Engineer: The target is endoribonuclease YbeY from Peptoniphilaceae: MIIQISNRQEDFQIDDELTSDIEKSIRICLLQELNDDNYEISLSFVSESEIRKLNSDYRDKDSVTDVLSFPLDDDFAIQTNLLGDIIICCKRAIEQAKEYNHSIKREIVYLVVHSMFHLLGYDHIDESDRIIMRNKEKSALKEIGIYKDEEFK

The starting design is a 79-residue minibinder: SLEKEFKRAFRSFIEAVERTNLLKKHGLNAFRYEELAYMAQQLLLSFPPRFRSTPEWKEFEAIVKTEEFKEAMREVEAR

How does it sit on the target?

Analyst: The model cannot place it with any certainty. All structures and outcomes here are computed predictions, and none is a laboratory measurement.

Engineer: What does the swap F31D do in the binder's second helix?

Analyst: Predicted affinity falls. An aromatic ring gives way to a small acid, but neither version has a reliable placement, so contacts cannot explain the drop.

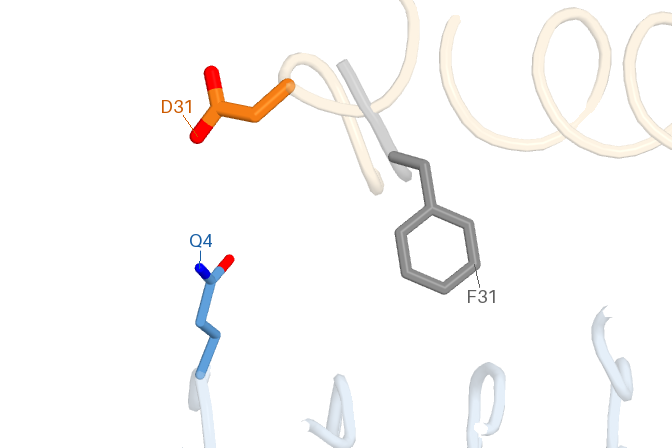
F31D near target Q4, with the old binder laid onto the new pose, the old side chain gray, the new one orange and target residues blue. These views use one predicted model apiece and draw its polar contacts as dashes; some don't hold up in repeat predictions, and the text doesn't count them.

Engineer: And Q42E, in the same helix?

Analyst: That variant underperforms in silico. An amide becomes an acid, and the binding mode stays too uncertain to say why that hurts.

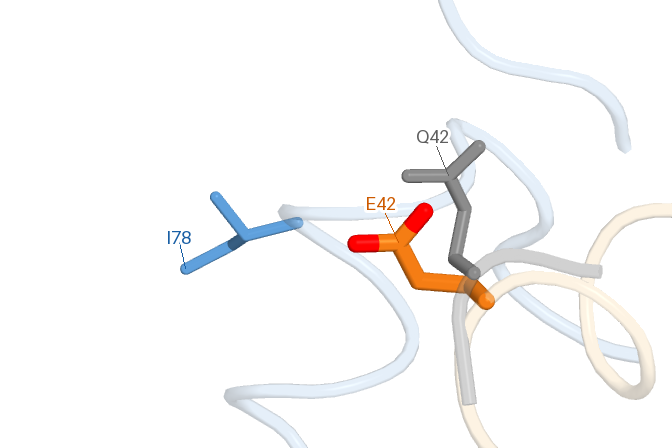
Q42E with target I78.

Engineer: What about L28F, in the loop between the first two helices?

Analyst: It is expected to enhance affinity and becomes the current lead. With leucine there was no dependable pose. Now F28 nestles against target R8, S44, V46, L54 and I87. The broad, rigid ring probably fills this largely nonpolar patch well enough to anchor the binder.

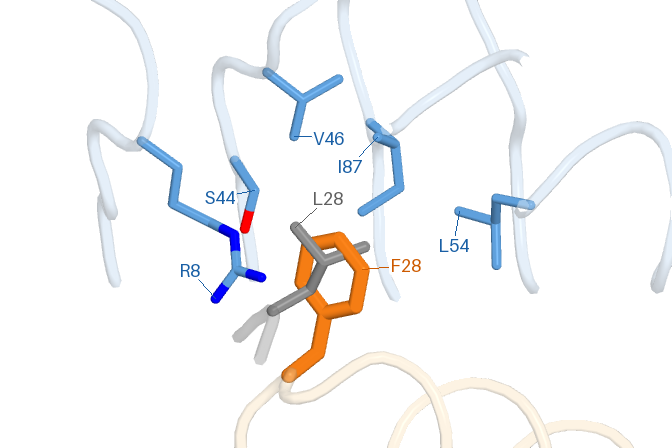
L28F with target R8, S44, V46, L54 and I87.

Engineer: How does R11K fare in the first helix?

Analyst: Predicted affinity is about level, so arginine stays. Neither basic side chain keeps a lasting hold on the target, though binder F28 adds a contact with target E50.

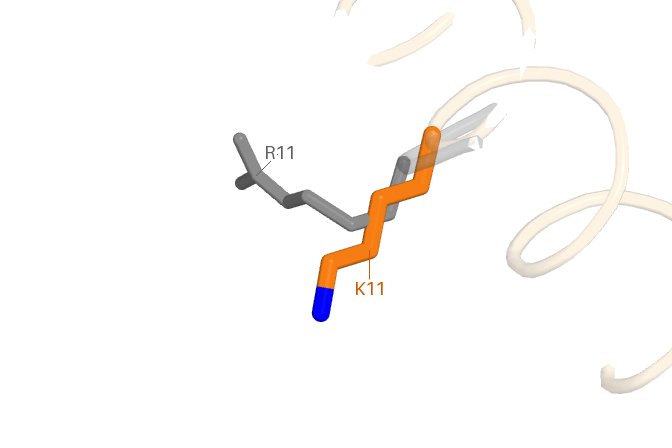
R11K, with no target residue close enough to draw.

Engineer: And E15L, one turn along?

Analyst: This variant is expected to be a stronger binder and takes over as the current lead. The glutamate sat near target D74, acid beside acid, whereas leucine rests against that residue. Relief of charge repulsion is a likely reason. Binder R8 also gains target A77, while binder R19 loses its packing with F70.

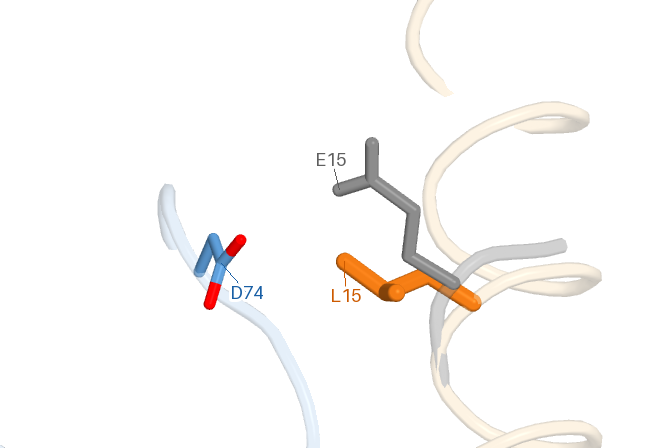
E15L with target D74.

Engineer: What happens with E35F, in the second helix?

Analyst: It is predicted to destabilize the complex, so it is dropped. Glutamate hydrogen-bonded to target T80 and lay against T80 and L82. Phenylalanine touches L72 instead. Some packing appears elsewhere, but some goes, as does the salt bridge from binder R19 to target D74. The added nonpolar contact apparently fails to repay those losses.

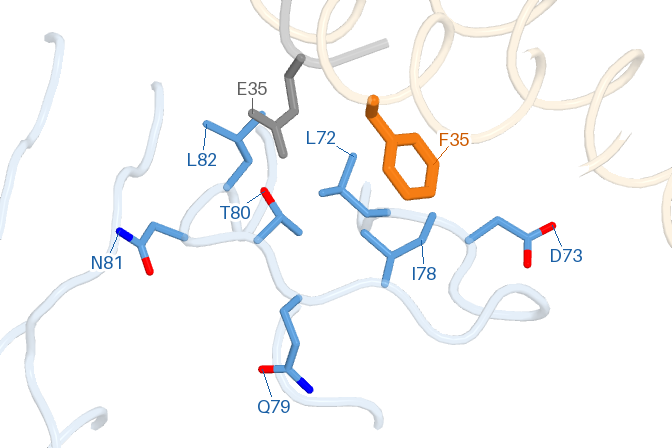
E35F with target L72, I78, T80 and L82 among the surrounding residues.

Engineer: What does R11K do now that L15 is present?

Analyst: Again, predicted affinity hardly moves. Neither residue engages the target steadily, and the current lead stands.

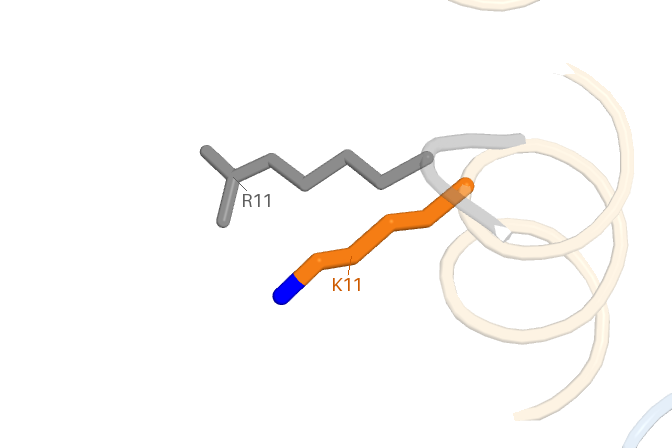
R11K, with no target residue near enough to show.

Engineer: How about F28M in the loop?

Analyst: Predicted affinity falls sharply. The ring lay among target R8, S44, V46, L54 and I87, and with methionine the model can no longer settle on a pose. Since leucine gave no settled pose either, this patch seems to need aromatic shape as well as hydrophobicity. F28 stays.

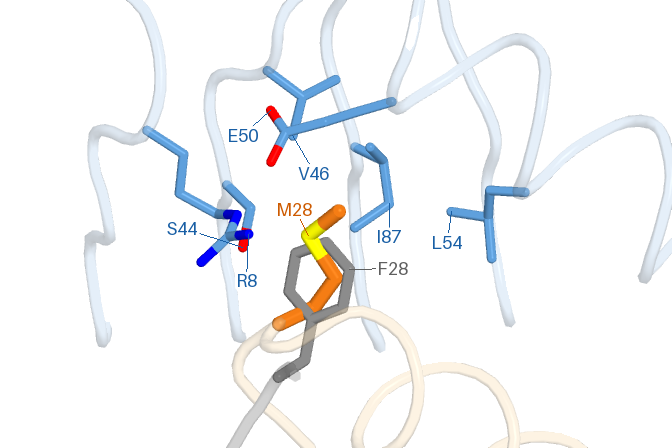
F28M with target R8, S44, V46, E50, L54 and I87.

Engineer: And H26F, near the end of the first helix?

Analyst: It is expected to be a much weaker binder and is set aside. Histidine lay against target K53 and L54 and hydrogen-bonded to D57, while its backbone bonded to target R8. With phenylalanine the placement becomes unreliable. Its ring cannot hydrogen-bond to D57, which may be the cause.

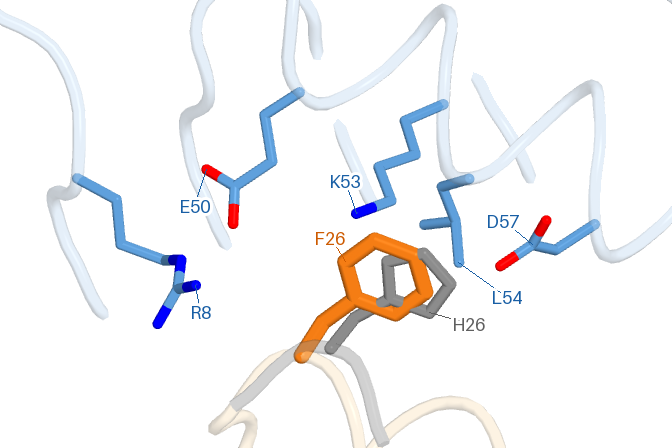
H26F with target R8, E50, K53, L54 and D57.

Engineer: What comes of R32Q, in the second helix?

Analyst: It underperforms badly in silico, so R32 is kept. Arginine formed a salt bridge with target D85 and stretched along L72 and L82. Glutamine is shorter and neutral, and leaves no trustworthy pose. Both charge and reach plausibly matter.

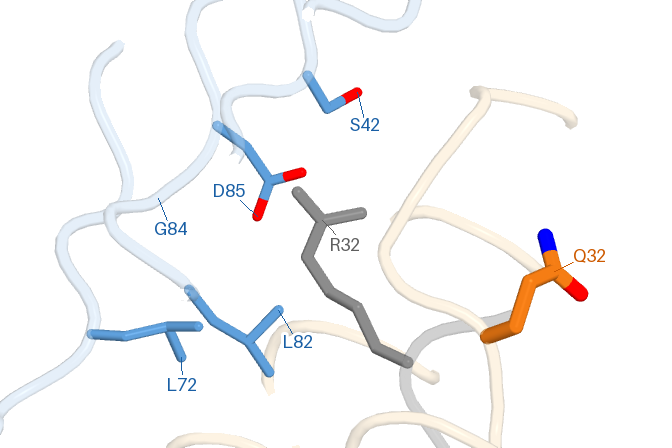
R32Q with target S42, L72, L82, G84 and D85.

Engineer: And M39E, further along that helix?

Analyst: Predicted affinity rises substantially, making this the current lead. Methionine and glutamate both touch target I78, so the local contact does not explain the gain. The pose shifts, however. Binder R11 gains a salt bridge to target D75, and binder S12 meets F76 and hydrogen-bonds to the A77 backbone, giving up its bond to D73. Binder A16 loses L72, and R19 loses its bridge to D74. The benefit may come from this reseating.

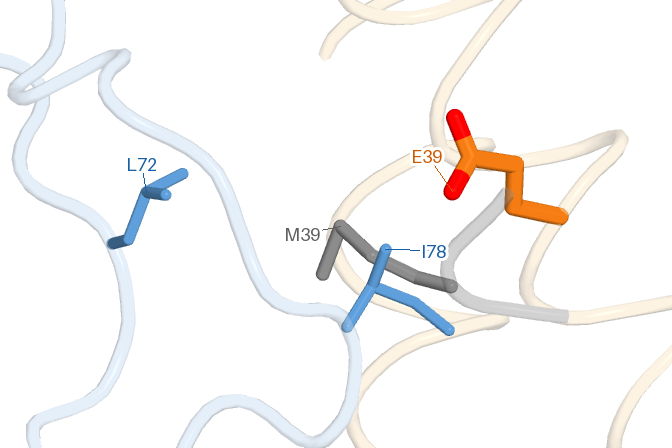
M39E with target L72 and I78.

Engineer: What does H26N do?

Analyst: Predicted affinity is essentially unchanged, and histidine stays. Asparagine preserves the hydrogen bonds to target D57 and R8, still touches L54, and now hydrogen-bonds to K53. Binder F28 loses E50 and I87. A small polar residue seems an adequate substitute.

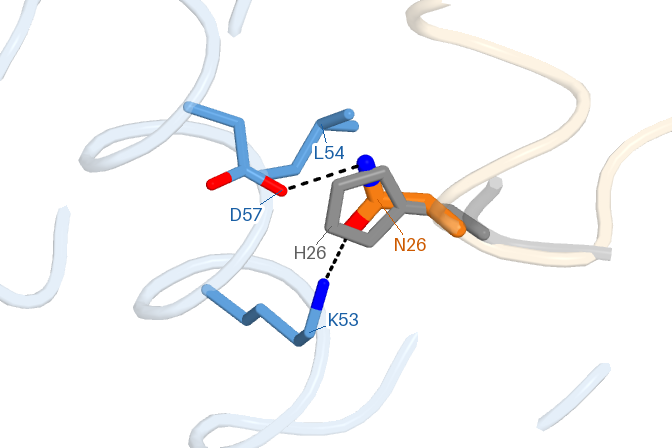
H26N with target K53, L54 and D57.

Engineer: How does A9W fare, early in the first helix?

Analyst: It is expected to reduce affinity greatly and is discarded. Alanine only grazed target A77, while tryptophan presses against D75, F76 and A77, and the pose moves. Despite new contacts, including a salt bridge from binder R8 to D75, R8 loses A77 and its bond to the D75 backbone, and R11 loses its bridge. The bulky ring probably forces a poorer fit.

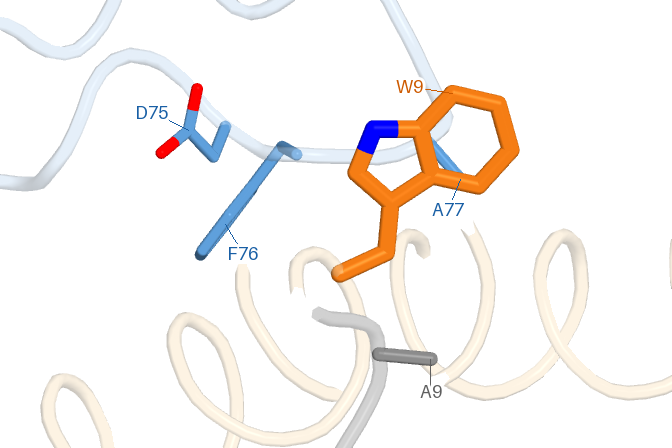
A9W with target D75, F76 and A77.

Engineer: And R11M?

Analyst: It performs about like the current lead in silico and is not adopted. The salt bridge to target D75 disappears, and methionine merely brushes D73. That suggests the bridge contributes little, and that it alone cannot account for the gain from M39E.

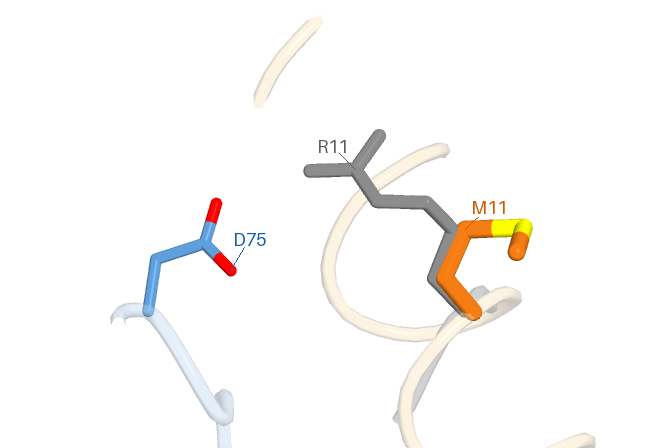
R11M with target D75.

Engineer: What about A9V?

Analyst: No real change in affinity is expected, so alanine remains. Valine makes fuller contact with target A77, while binder R32 loses L82. There appears to be room for a modest side chain, though no reward for it.

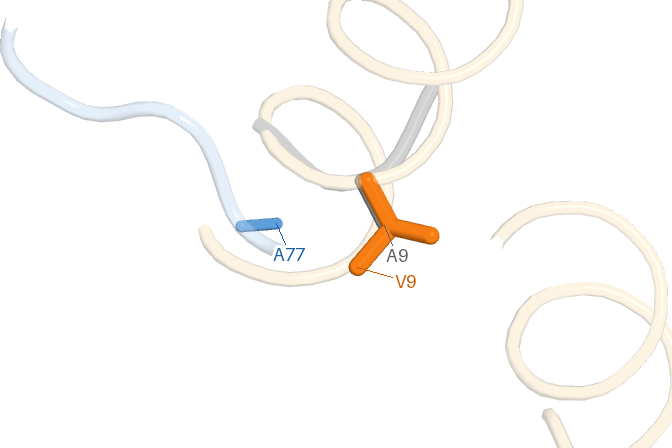
A9V with target A77.

Engineer: What does L22I do in the first helix?

Analyst: The predicted stability of the complex holds steady, and leucine is retained. Isoleucine keeps the contacts with target Y58 and F70 and adds D57, while binder L23 loses F70 and R32 loses L82. Either aliphatic shape seems to suit these aromatic rings.

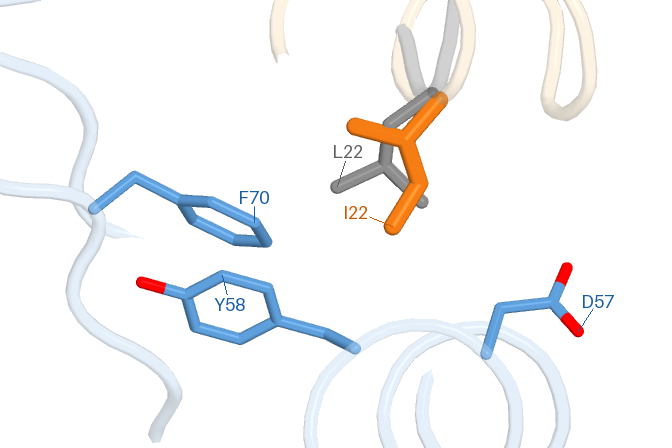
L22I with target D57, Y58 and F70.

Engineer: And H26Y?

Analyst: It ties with the current lead in silico, so histidine stays. Tyrosine keeps the contacts with target R8, K53 and L54 and both touches and hydrogen-bonds to D57, though binder L23, K25 and F28 each shed some packing. Histidine, asparagine and tyrosine can all donate a hydrogen bond, unlike phenylalanine. That points to D57 needing a partner, although H26F was made before the pose shifted.

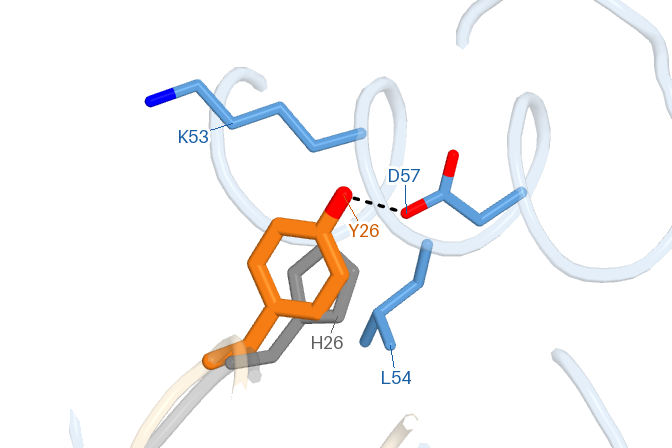
H26Y with target K53, L54 and D57.

Engineer: How does R19L fare, in the first helix?

Analyst: Predicted affinity stays about the same, and the swap is not kept. Arginine hydrogen-bonded to the backbone of target F70 and P71, and leucine retains only the packing with F70. Binder Y33 and L36 gain L72, and Y33 bonds to the D85 backbone, while L23 and K25 lose packing. These changes may offset one another.

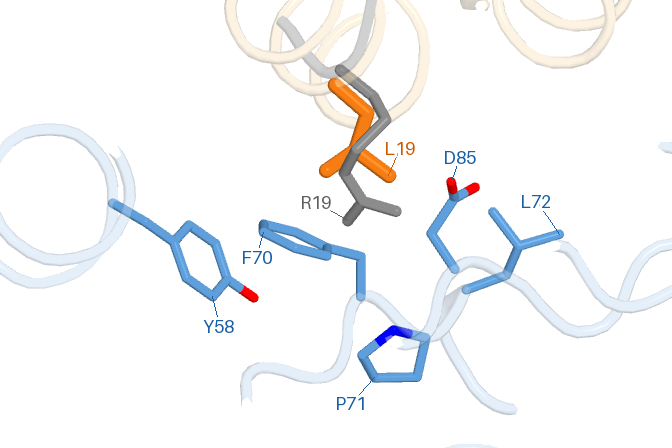
R19L with target Y58, F70, P71, L72 and D85.

Engineer: Which design comes out best overall?

Analyst: The one carrying L28F, E15L and M39E: SLEKEFKRAFRSFILAVERTNLLKKHGFNAFRYEELAYEAQQLLLSFPPRFRSTPEWKEFEAIVKTEEFKEAMREVEAR

It is expected to be a far stronger binder than the start, and its interface is modelled with confidence.

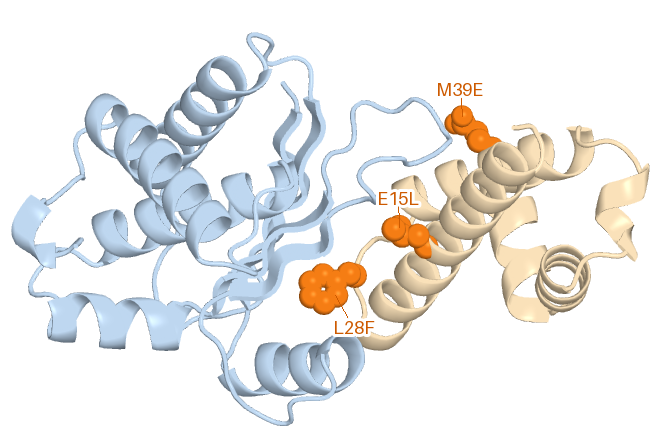
The final complex, with the target pale blue, the binder pale orange and side chains that differ from the start as orange spheres.

Engineer: So what does this target want from a binder?

Analyst: The predictions favor an aromatic anchor at binder position 28, against target R8, S44, V46, L54 and I87, and a hydrogen-bond donor at 26 for target D57. They favor arginine at 32, which in the final pose pairs with target E40 rather than D85. Leucine suits 15, where it ends up against target L72, D73 and F76, and glutamate beats methionine at 39, apparently by changing the pose.

Around these, binder L22 and L23 cover target F70, and L36, A40 and L43 gather around target I78. Binder positions 11, 19 and 22 tolerate the swaps tried.

The predictions argue against an acid at 15 beside the target's aspartate-rich loop, great bulk at 9, phenylalanine at 26 or 35, leucine or methionine at 28, and glutamine at 32. Extra contacts do not reliably raise predicted affinity when they disturb the fit elsewhere.